Side-chain changes in a minibinder for a flavodoxin domain-containing protein

The starting design is an 85-residue minibinder that lays its first and third helices against a flavodoxin domain-containing protein from a Lachnospiraceae bacterium.

Target: MRVLIVYATRTGTAAKAASLLGSYFRHVKICDLEKEKPDPRIYDVVIFGSGIRYGTIYKPLMTWMDMYWDVVRKKIKGVFICNALMNEAPLILRENFSLELRNSCVIAESLGGEFDARNLTTSEKVMLKIRKKELVSGQVRDFVPCLQPDRIRAFAKAIHEAMEEKEKAGV

Starting design: MSKFEQKLEFMDFIEESFDEFFEENFAKHGGQATSSSDISPEVKAKVQAHLDRVNKYLKEYEGTDEPNIRLMLKVMRHVLEKLLS

Backbone model:
């Protein structure tokens, strides 16, 4: 089976996650949606993911999914997000992906996120400076600023299990 | 306008207007200006224009199932209001 992994990223976290996921598959193509818009028709499995800004996936993934949903809906599929506040992941997935898409996915999960102050835009620096007074209260829970290898492995395992089940049904 | 098109417009506003405005006017020394006494009248007028757009988005997203967008819009409003105060 041929696997396509597509991702959208601003800071590189989703690219890193996609690369790590790709290491679990023998026949895989990994595409940055900022650089190309691959046609999913020749792939049996589609994995798509995005970094998160302001609770929202990046535009290249939004537009790619809209363009190819009629093709992708019939395939084995999984979706990932990269966010650092793990308790927010279910809400972010619900806000960014339709119920139809989430129900058709083998797996829809956060793979963890990264935080690097050097990647902040000027607007984000200003917003963080003002918000820093609010964050000092200790209200930040489940902040995990690194990719989660166990979640990446579990994601790949779920996709492999679905591939194996389809192979059995096709025989 | 569909929810999908509204979300694309919001992200375009962030990437093409909000981020660019802050880069052009506050990038020097990591965005050190945090009050109206630190910015020119010309820049203050642009802050007001962005605040007006943020308030429009807050009205559009009121009551929607987009709590993260609403939260970010409230933070953006707070930032912009502080630059005008």
């Amino acid at each position: 089976m041929r696997v396509l992994i597509v991702y959208a990223t601003r800071t590189g976290t989703a690219a890193k996650a996609a690369s790590l996921l790709g290491s679990y598959f023998r026949h895989v193509k990994i595409c940055d949606l900022e650089k190309e818009k691959p046609d999913p028709r020749i792939y049996d499995v589609v994995i798509f993911g995005s970094g998160i800004r302001y609770g929202t996936i990046y535009k290249p993934l939004m537009t790619w999914m809209d363009m190819y949903w009629d093709v992708v809906r019939k395939k084995i599929k999984g979706v990932f997000i990269c966010n650092a506040l793990m308790n927010e992941a279910p809400l972010i997935l619900r806000e960014n992906f339709s119920l139809e898409l989430r129900n058709s996915c083998v797996i829809a999960e956060s793979l963890g996120g990264e935080f690097d102050a050097r990647n902040l835009t000027t607007s984000e620096k200003v917003m963080l400076k003002i918000r820093k007074k609010e964050l000092v209260s200790g209200q930040v829970r489940d902040f995990v600023p690194c990719l989660q290898p166990d979640r990446i492995r579990a994601f790949a395992k779920a996709i492999h299990e679905a591939m194996e089940e389809k192979e059995k049904a096709g025989v | 306008m569909s929810k999908f098109e509204q979300k694309l417009e919001f992200m375009d506003f962030i990437e093409e207007s909000f981020d660019e405005f802050f880069e052009e006017n506050f990038a020097k020394h990591g965005g050190q200006a945090t009050s109206s006494s630190d910015i020119s009248p010309e820049v203050k007028a642009k802050v007001q224009a962005h605040l007006d757009r943020v308030n429009k988005y807050l009205k559009e997203y009121e009551g929607t199932d987009e709590p993260n967008i609403r939260l970010m819009l409230k933070v953006m409003r707070h930032v912009l209001e502080k630059l005008l105060s």

Helix 1 runs from the target's Met62 and Lys59, past the loop bearing Arg53 and Tyr54, to Thr122 and Val126. Helix 3 stretches from the target's Glu95 to its Ile130. Every structure here, and every gain, loss or tie, is a computational estimate rather than a measurement. Mutations always refer to the binder, and each variant is compared with the parent sequence, the best design so far.

The variant p.Phe4Met, p.Lys74Arg, p.His78Tyr has a strongly favorable predicted effect on binding. His78 only grazed the target's Ile130, whereas the longer Tyr78 packs against Ile130, Arg131 and Glu134 and hydrogen-bonds to the latter two. Arg74 just reaches the target's Glu95, and Met4 keeps the contact with Asp66 but gives up Met62. Tyrosine is the likeliest contributor, although the mutations come together and the whole pose shifts. This variant becomes the parent sequence.

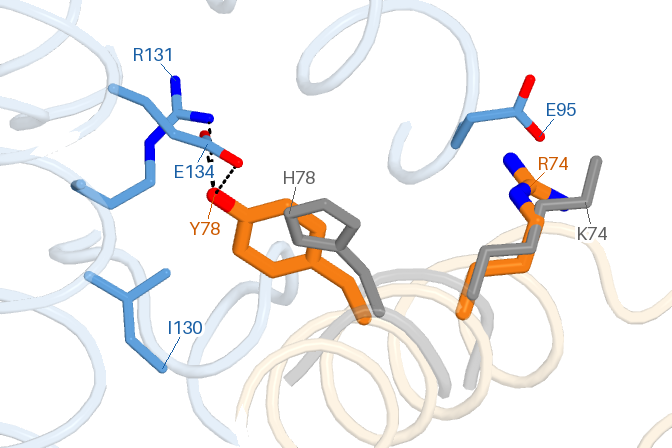
p.His78Tyr and p.Lys74Arg near target Glu95, Ile130, Arg131 and Glu134, with old side chains gray, new ones orange and target residues blue. Only one of the repeated predictions is pictured each time, with dashes for its possible hydrogen bonds; the discussion ignores those that don't recur across predictions.

For p.Gln32Asn with p.Leu71Ala, the predicted binding outlook is positive. Both side chains shrink: Asn32 loses a hydrogen bond to the target's Lys129, and Ala71 leaves Gly55 and Leu91 while still touching Glu95. Meanwhile, binder Arg74 forms a salt bridge with Glu95, and binder Glu23 gains a hydrogen bond to the Thr122 backbone. Less bulk may let the helices settle more comfortably. Both mutations join the parent sequence.

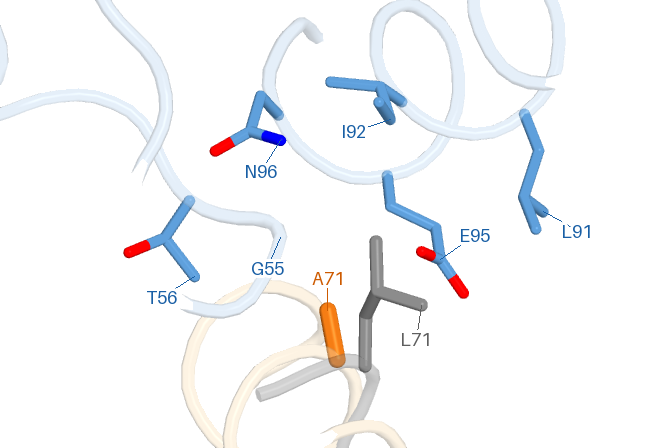
p.Leu71Ala beside target Gly55, Leu91 and Glu95.

As I read the models, p.Glu15Lys with p.Arg74Lys is a loss for binding. Lys74 preserves the salt bridge to the target's Glu95. Lys15 still packs on the target's Tyr54 but forfeits the glutamate's bridges to Arg53 and Lys59. Placing a positive charge beside these basic residues is the probable cost, and the parent stands.

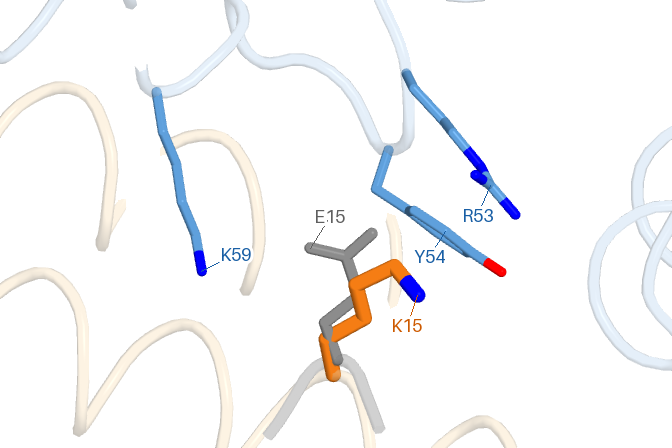
p.Glu15Lys among target Arg53, Tyr54 and Lys59.

The combination p.Phe22Met, p.Pro67Thr, p.Val79Pro has a roughly neutral computed effect. Met22 lets go of the target's Thr122 but still covers Ser123 and Val126. Thr67 adds a hydrogen bond to the Glu95 backbone, and Pro79 touches Met127 as valine did, despite proline's tendency to strain helices. The parent is retained.

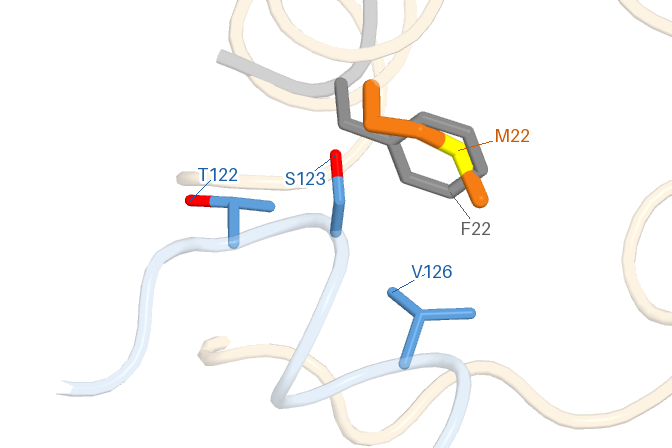
p.Phe22Met against target Thr122, Ser123 and Val126.

With p.Phe10Met, p.Phe22Met and p.Pro67Ala, the modelled outlook is neutral. Position 10 has no lasting target contact in either form, and Ala67 packs on the target's Glu95 as proline did. Met22 again holds Ser123 and Val126, suggesting that a flexible hydrophobic chain can replace the ring. The parent is unchanged.

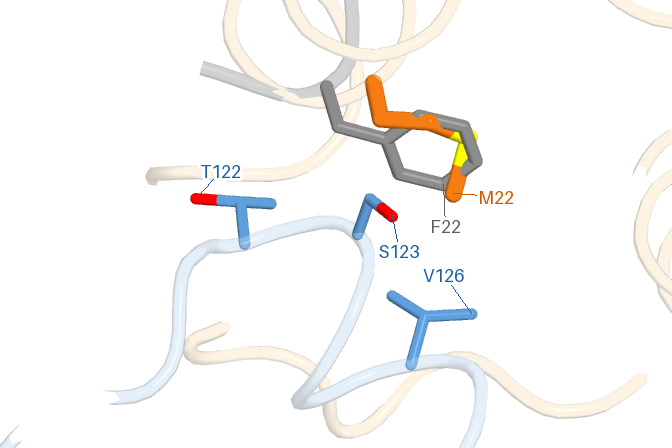
p.Phe22Met beside target Thr122, Ser123 and Val126.

I read p.Asp19Ile, p.Val75Ala, p.Leu83Arg as a large predicted loss, with no reliable placement on the target. In the parent, Asp19 forms a salt bridge with the target's Arg53 and hydrogen-bonds to Tyr54 and Ser123, which isoleucine's side chain cannot do. Ala75 offers less surface to Tyr54, and Arg83 brings charge to the nonpolar Val126. Any of these could contribute, and none is kept.

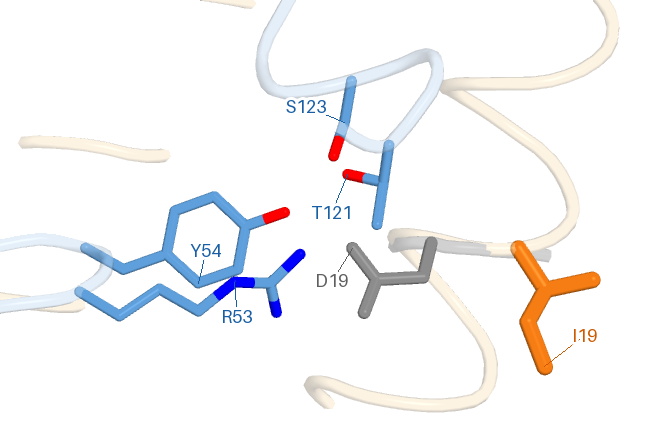
p.Asp19Ile near target Arg53, Tyr54 and Ser123.

The predicted effect of p.Met4Phe with p.Phe22Met is about neutral. The restored Phe4 touches the target's Met62 and Thr63 as well as Asp66, while Met22 behaves as before. The broader contact brings no evident benefit, which suggests that position 4 mattered little in the first variant's gain. The parent stays.

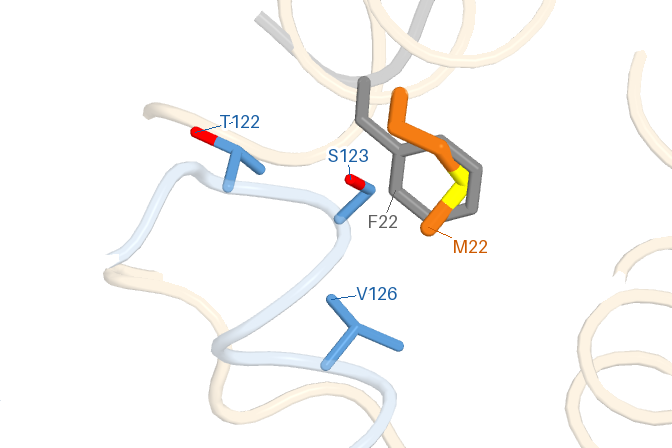
p.Phe22Met facing target Thr122, Ser123 and Val126.

For p.Leu8Lys, p.Phe18Tyr and p.Ala33Asn, the computed outlook is strongly negative, and the binding geometry becomes uncertain. Leu8 rested on the target's Lys59 and Met62, where lysine risks repulsion. Phe18 packed on Tyr54 and Ser123, where an added hydroxyl may not fit. Ala33 only brushed Val126. The causes cannot be separated, and the variant is set aside.

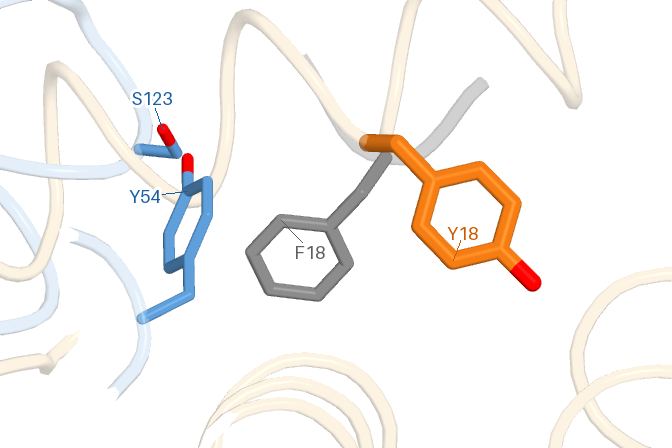
p.Phe18Tyr next to target Tyr54 and Ser123.

To my eye, the models make p.Glu23Phe with p.Gly31His a major loss, giving no dependable arrangement of the complex. Phenylalanine cannot reproduce Glu23's hydrogen bonds to the target's Thr122. Histidine may also crowd a loop where Gly31 skimmed the target's Lys125, Val126 and Lys129. Neither mutation is adopted.

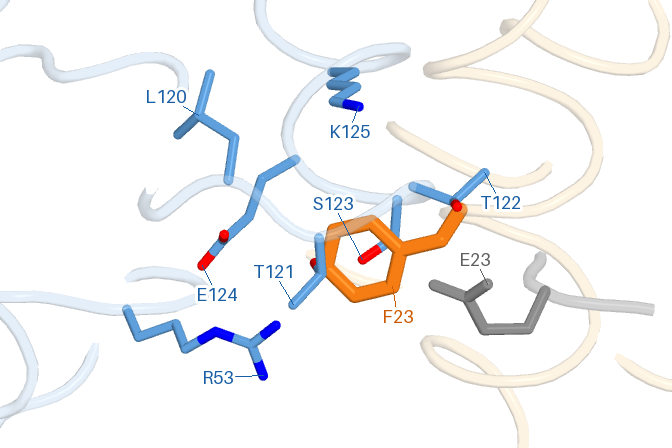
p.Glu23Phe by target Thr121, Thr122 and Ser123.

The pair p.Phe18Tyr and p.Glu23Asp has a strongly unfavorable predicted effect, leaving the binder's position unresolved. Both changes look conservative, but Asp23 may be too short to reach the target's Thr122, and Tyr18 again brings a hydroxyl toward Tyr54 and Ser123. The parent is kept.

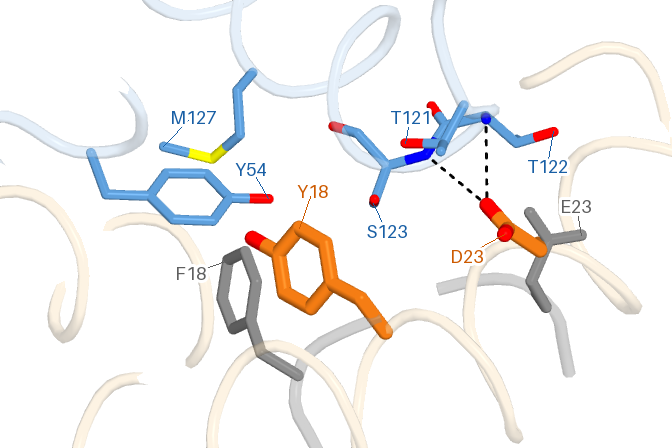
p.Phe18Tyr and p.Glu23Asp near target Tyr54, Thr122 and Ser123.

For p.Glu15Asp with p.Asp19Glu, the predicted outlook is sharply negative. Asp15 keeps the bridge to the target's Arg53 but loses Lys59 and Tyr54. Glu19 holds none of the aspartate's contacts with Arg53, Tyr54 and Ser123. Since the charges are unchanged, side-chain length appears decisive. The parent remains.

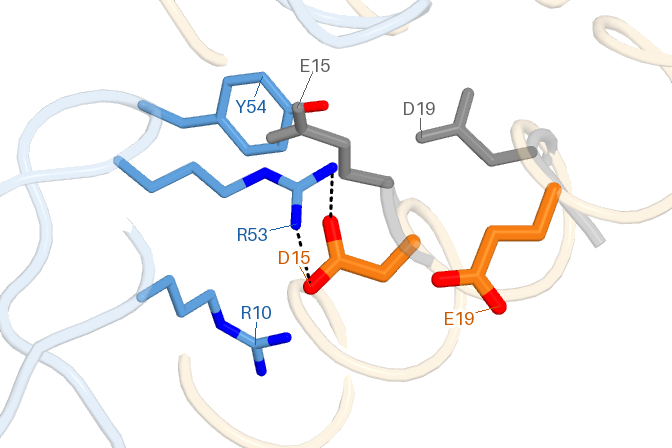
p.Glu15Asp and p.Asp19Glu around target Arg53 and Tyr54.

My reading of p.Glu23Asp with p.Ala27Leu is a large computed loss, without a trustworthy docked structure. The acid that bonded to the target's Thr122 is shortened again, and leucine adds bulk where Ala27 lightly touched the same residue. Suspicion of Asp23 grows, although it is never tested alone. The variant is dropped.

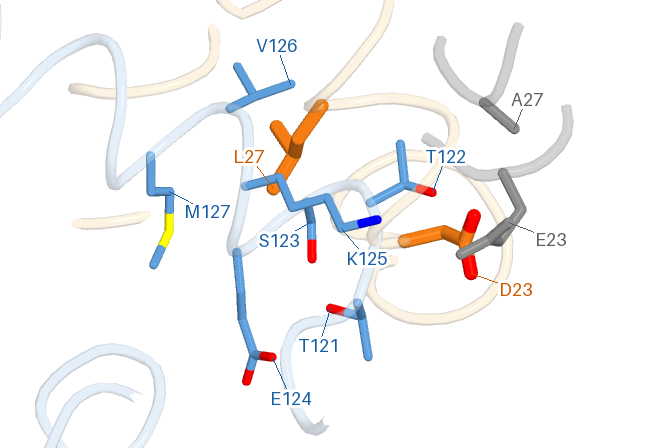
p.Glu23Asp and p.Ala27Leu alongside target Thr122, Ser123 and Val126.

Together, p.Glu15Gln, p.Phe18Gln and p.Phe22Ile have a very unfavorable modelled effect, and no convincing complex emerges. Gln15 lacks the charge that paired with the target's Arg53 and Lys59. Gln18 removes a ring from Tyr54, and the branched Ile22 may cover Val126 less well than phenylalanine or methionine. The damage may be cumulative, and the parent stands.

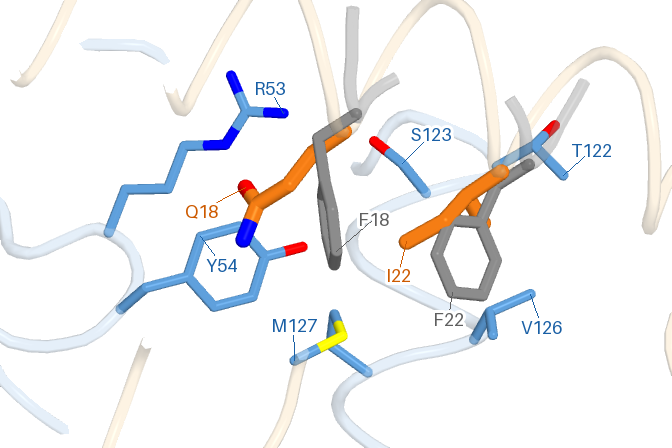
p.Phe18Gln and p.Phe22Ile near target Tyr54, Ser123 and Val126.

The predicted outlook for p.Thr34Tyr, p.Pro67Arg and p.Leu83Ile is neutral. Tyr34 adds the target's Val126 to threonine's contacts with Lys129 and Ile130. Arg67 stays on Glu95 and hydrogen-bonds to the Arg94 backbone, while Ile83 keeps Val126. The added contacts do not explain the tie, and the parent is retained.

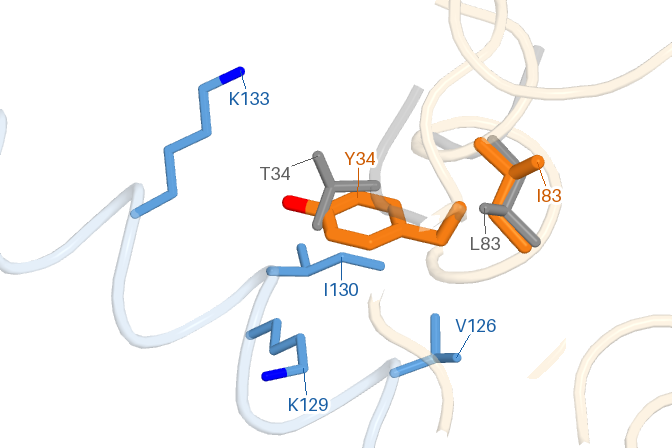
p.Thr34Tyr and p.Leu83Ile by target Val126, Lys129 and Ile130.

I take p.Met11Tyr with p.Asn32Arg to be a large predicted loss. Tyr11 keeps methionine's packing on the target's Thr56 and Met62 and adds a hydrogen bond to Thr56. However, binder Glu15 loses its bridge to Lys59, binder Met72 leaves Thr56, and Arg32 puts positive charge near the target's Lys129. Crowding and repulsion may outweigh the new bond, and neither mutation is kept.

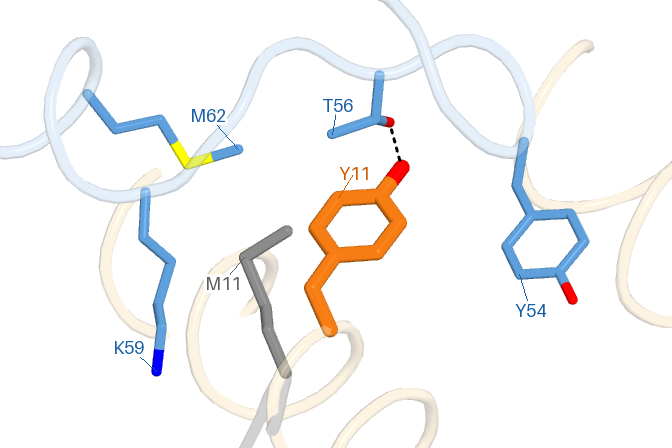
p.Met11Tyr among target Thr56, Lys59 and Met62.

The computed effect of p.Phe22Lys with p.Met76Gln is strongly unfavorable, with no clear binding mode. Phe22 covered the target's Thr122, Ser123 and Val126, and Met76 lay against Tyr54. Polar replacements probably weaken this hydrophobic packing, so the parent stays.

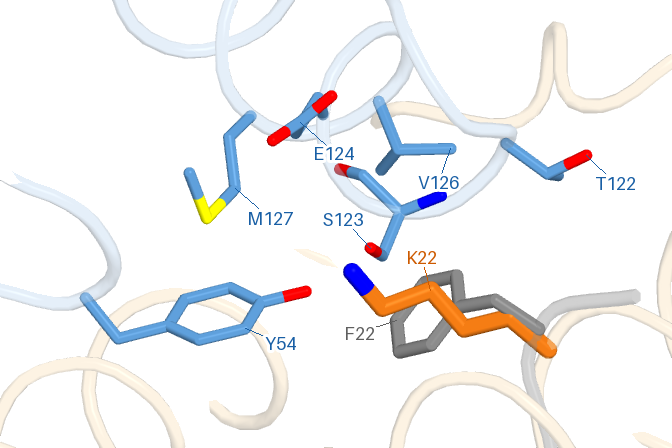
p.Phe22Lys near target Thr122, Ser123 and Val126.

The best design overall is the second variant, carrying p.Phe4Met, p.Gln32Asn, p.Leu71Ala, p.Lys74Arg and p.His78Tyr. Its interface is modelled with confidence, and it is predicted to bind far better than the starting design.

Final design: MSKMEQKLEFMDFIEESFDEFFEENFAKHGGNATSSSDISPEVKAKVQAHLDRVNKYLKEYEGTDEPNIRAMLRVMRYVLEKLLS

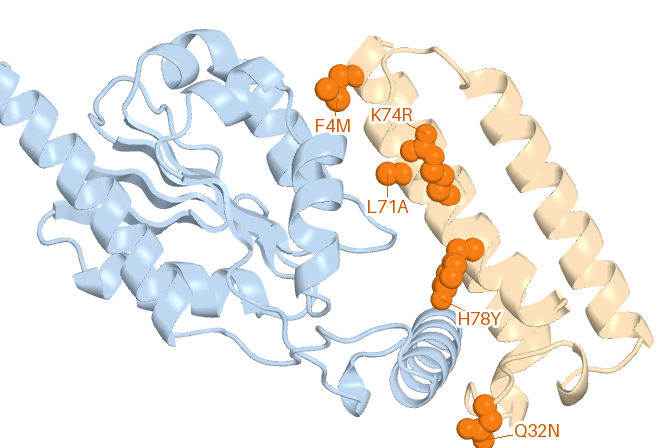
The final complex, with the target pale blue, the binder pale orange and side chains that differ from the start as orange spheres.

The predictions favor acids of the right length along binder helix 1: Glu15 for the target's Arg53 and Lys59, Asp19 for Arg53, Tyr54 and Ser123, and Glu23 for Thr122. They favor hydrophobic Phe18, Val75 and Met76 around the target's Tyr54, Leu8 and Met11 against Met62, and phenylalanine or methionine at position 22 over Val126. Helix 3 does best with a small residue at 71 and a basic one at 74 beside the target's Glu95, and with tyrosine at 78 reaching Arg131 and Glu134. Positions 4, 10 and 67 appear tolerant.

Because mutations come in groups, these preferences are inferences. The models argue against positive charge near the target's Arg53, Lys59 and Lys129, polar groups in the hydrophobic contacts, extra bulk at binder positions 11, 27 and 31, and treating aspartate and glutamate as interchangeable.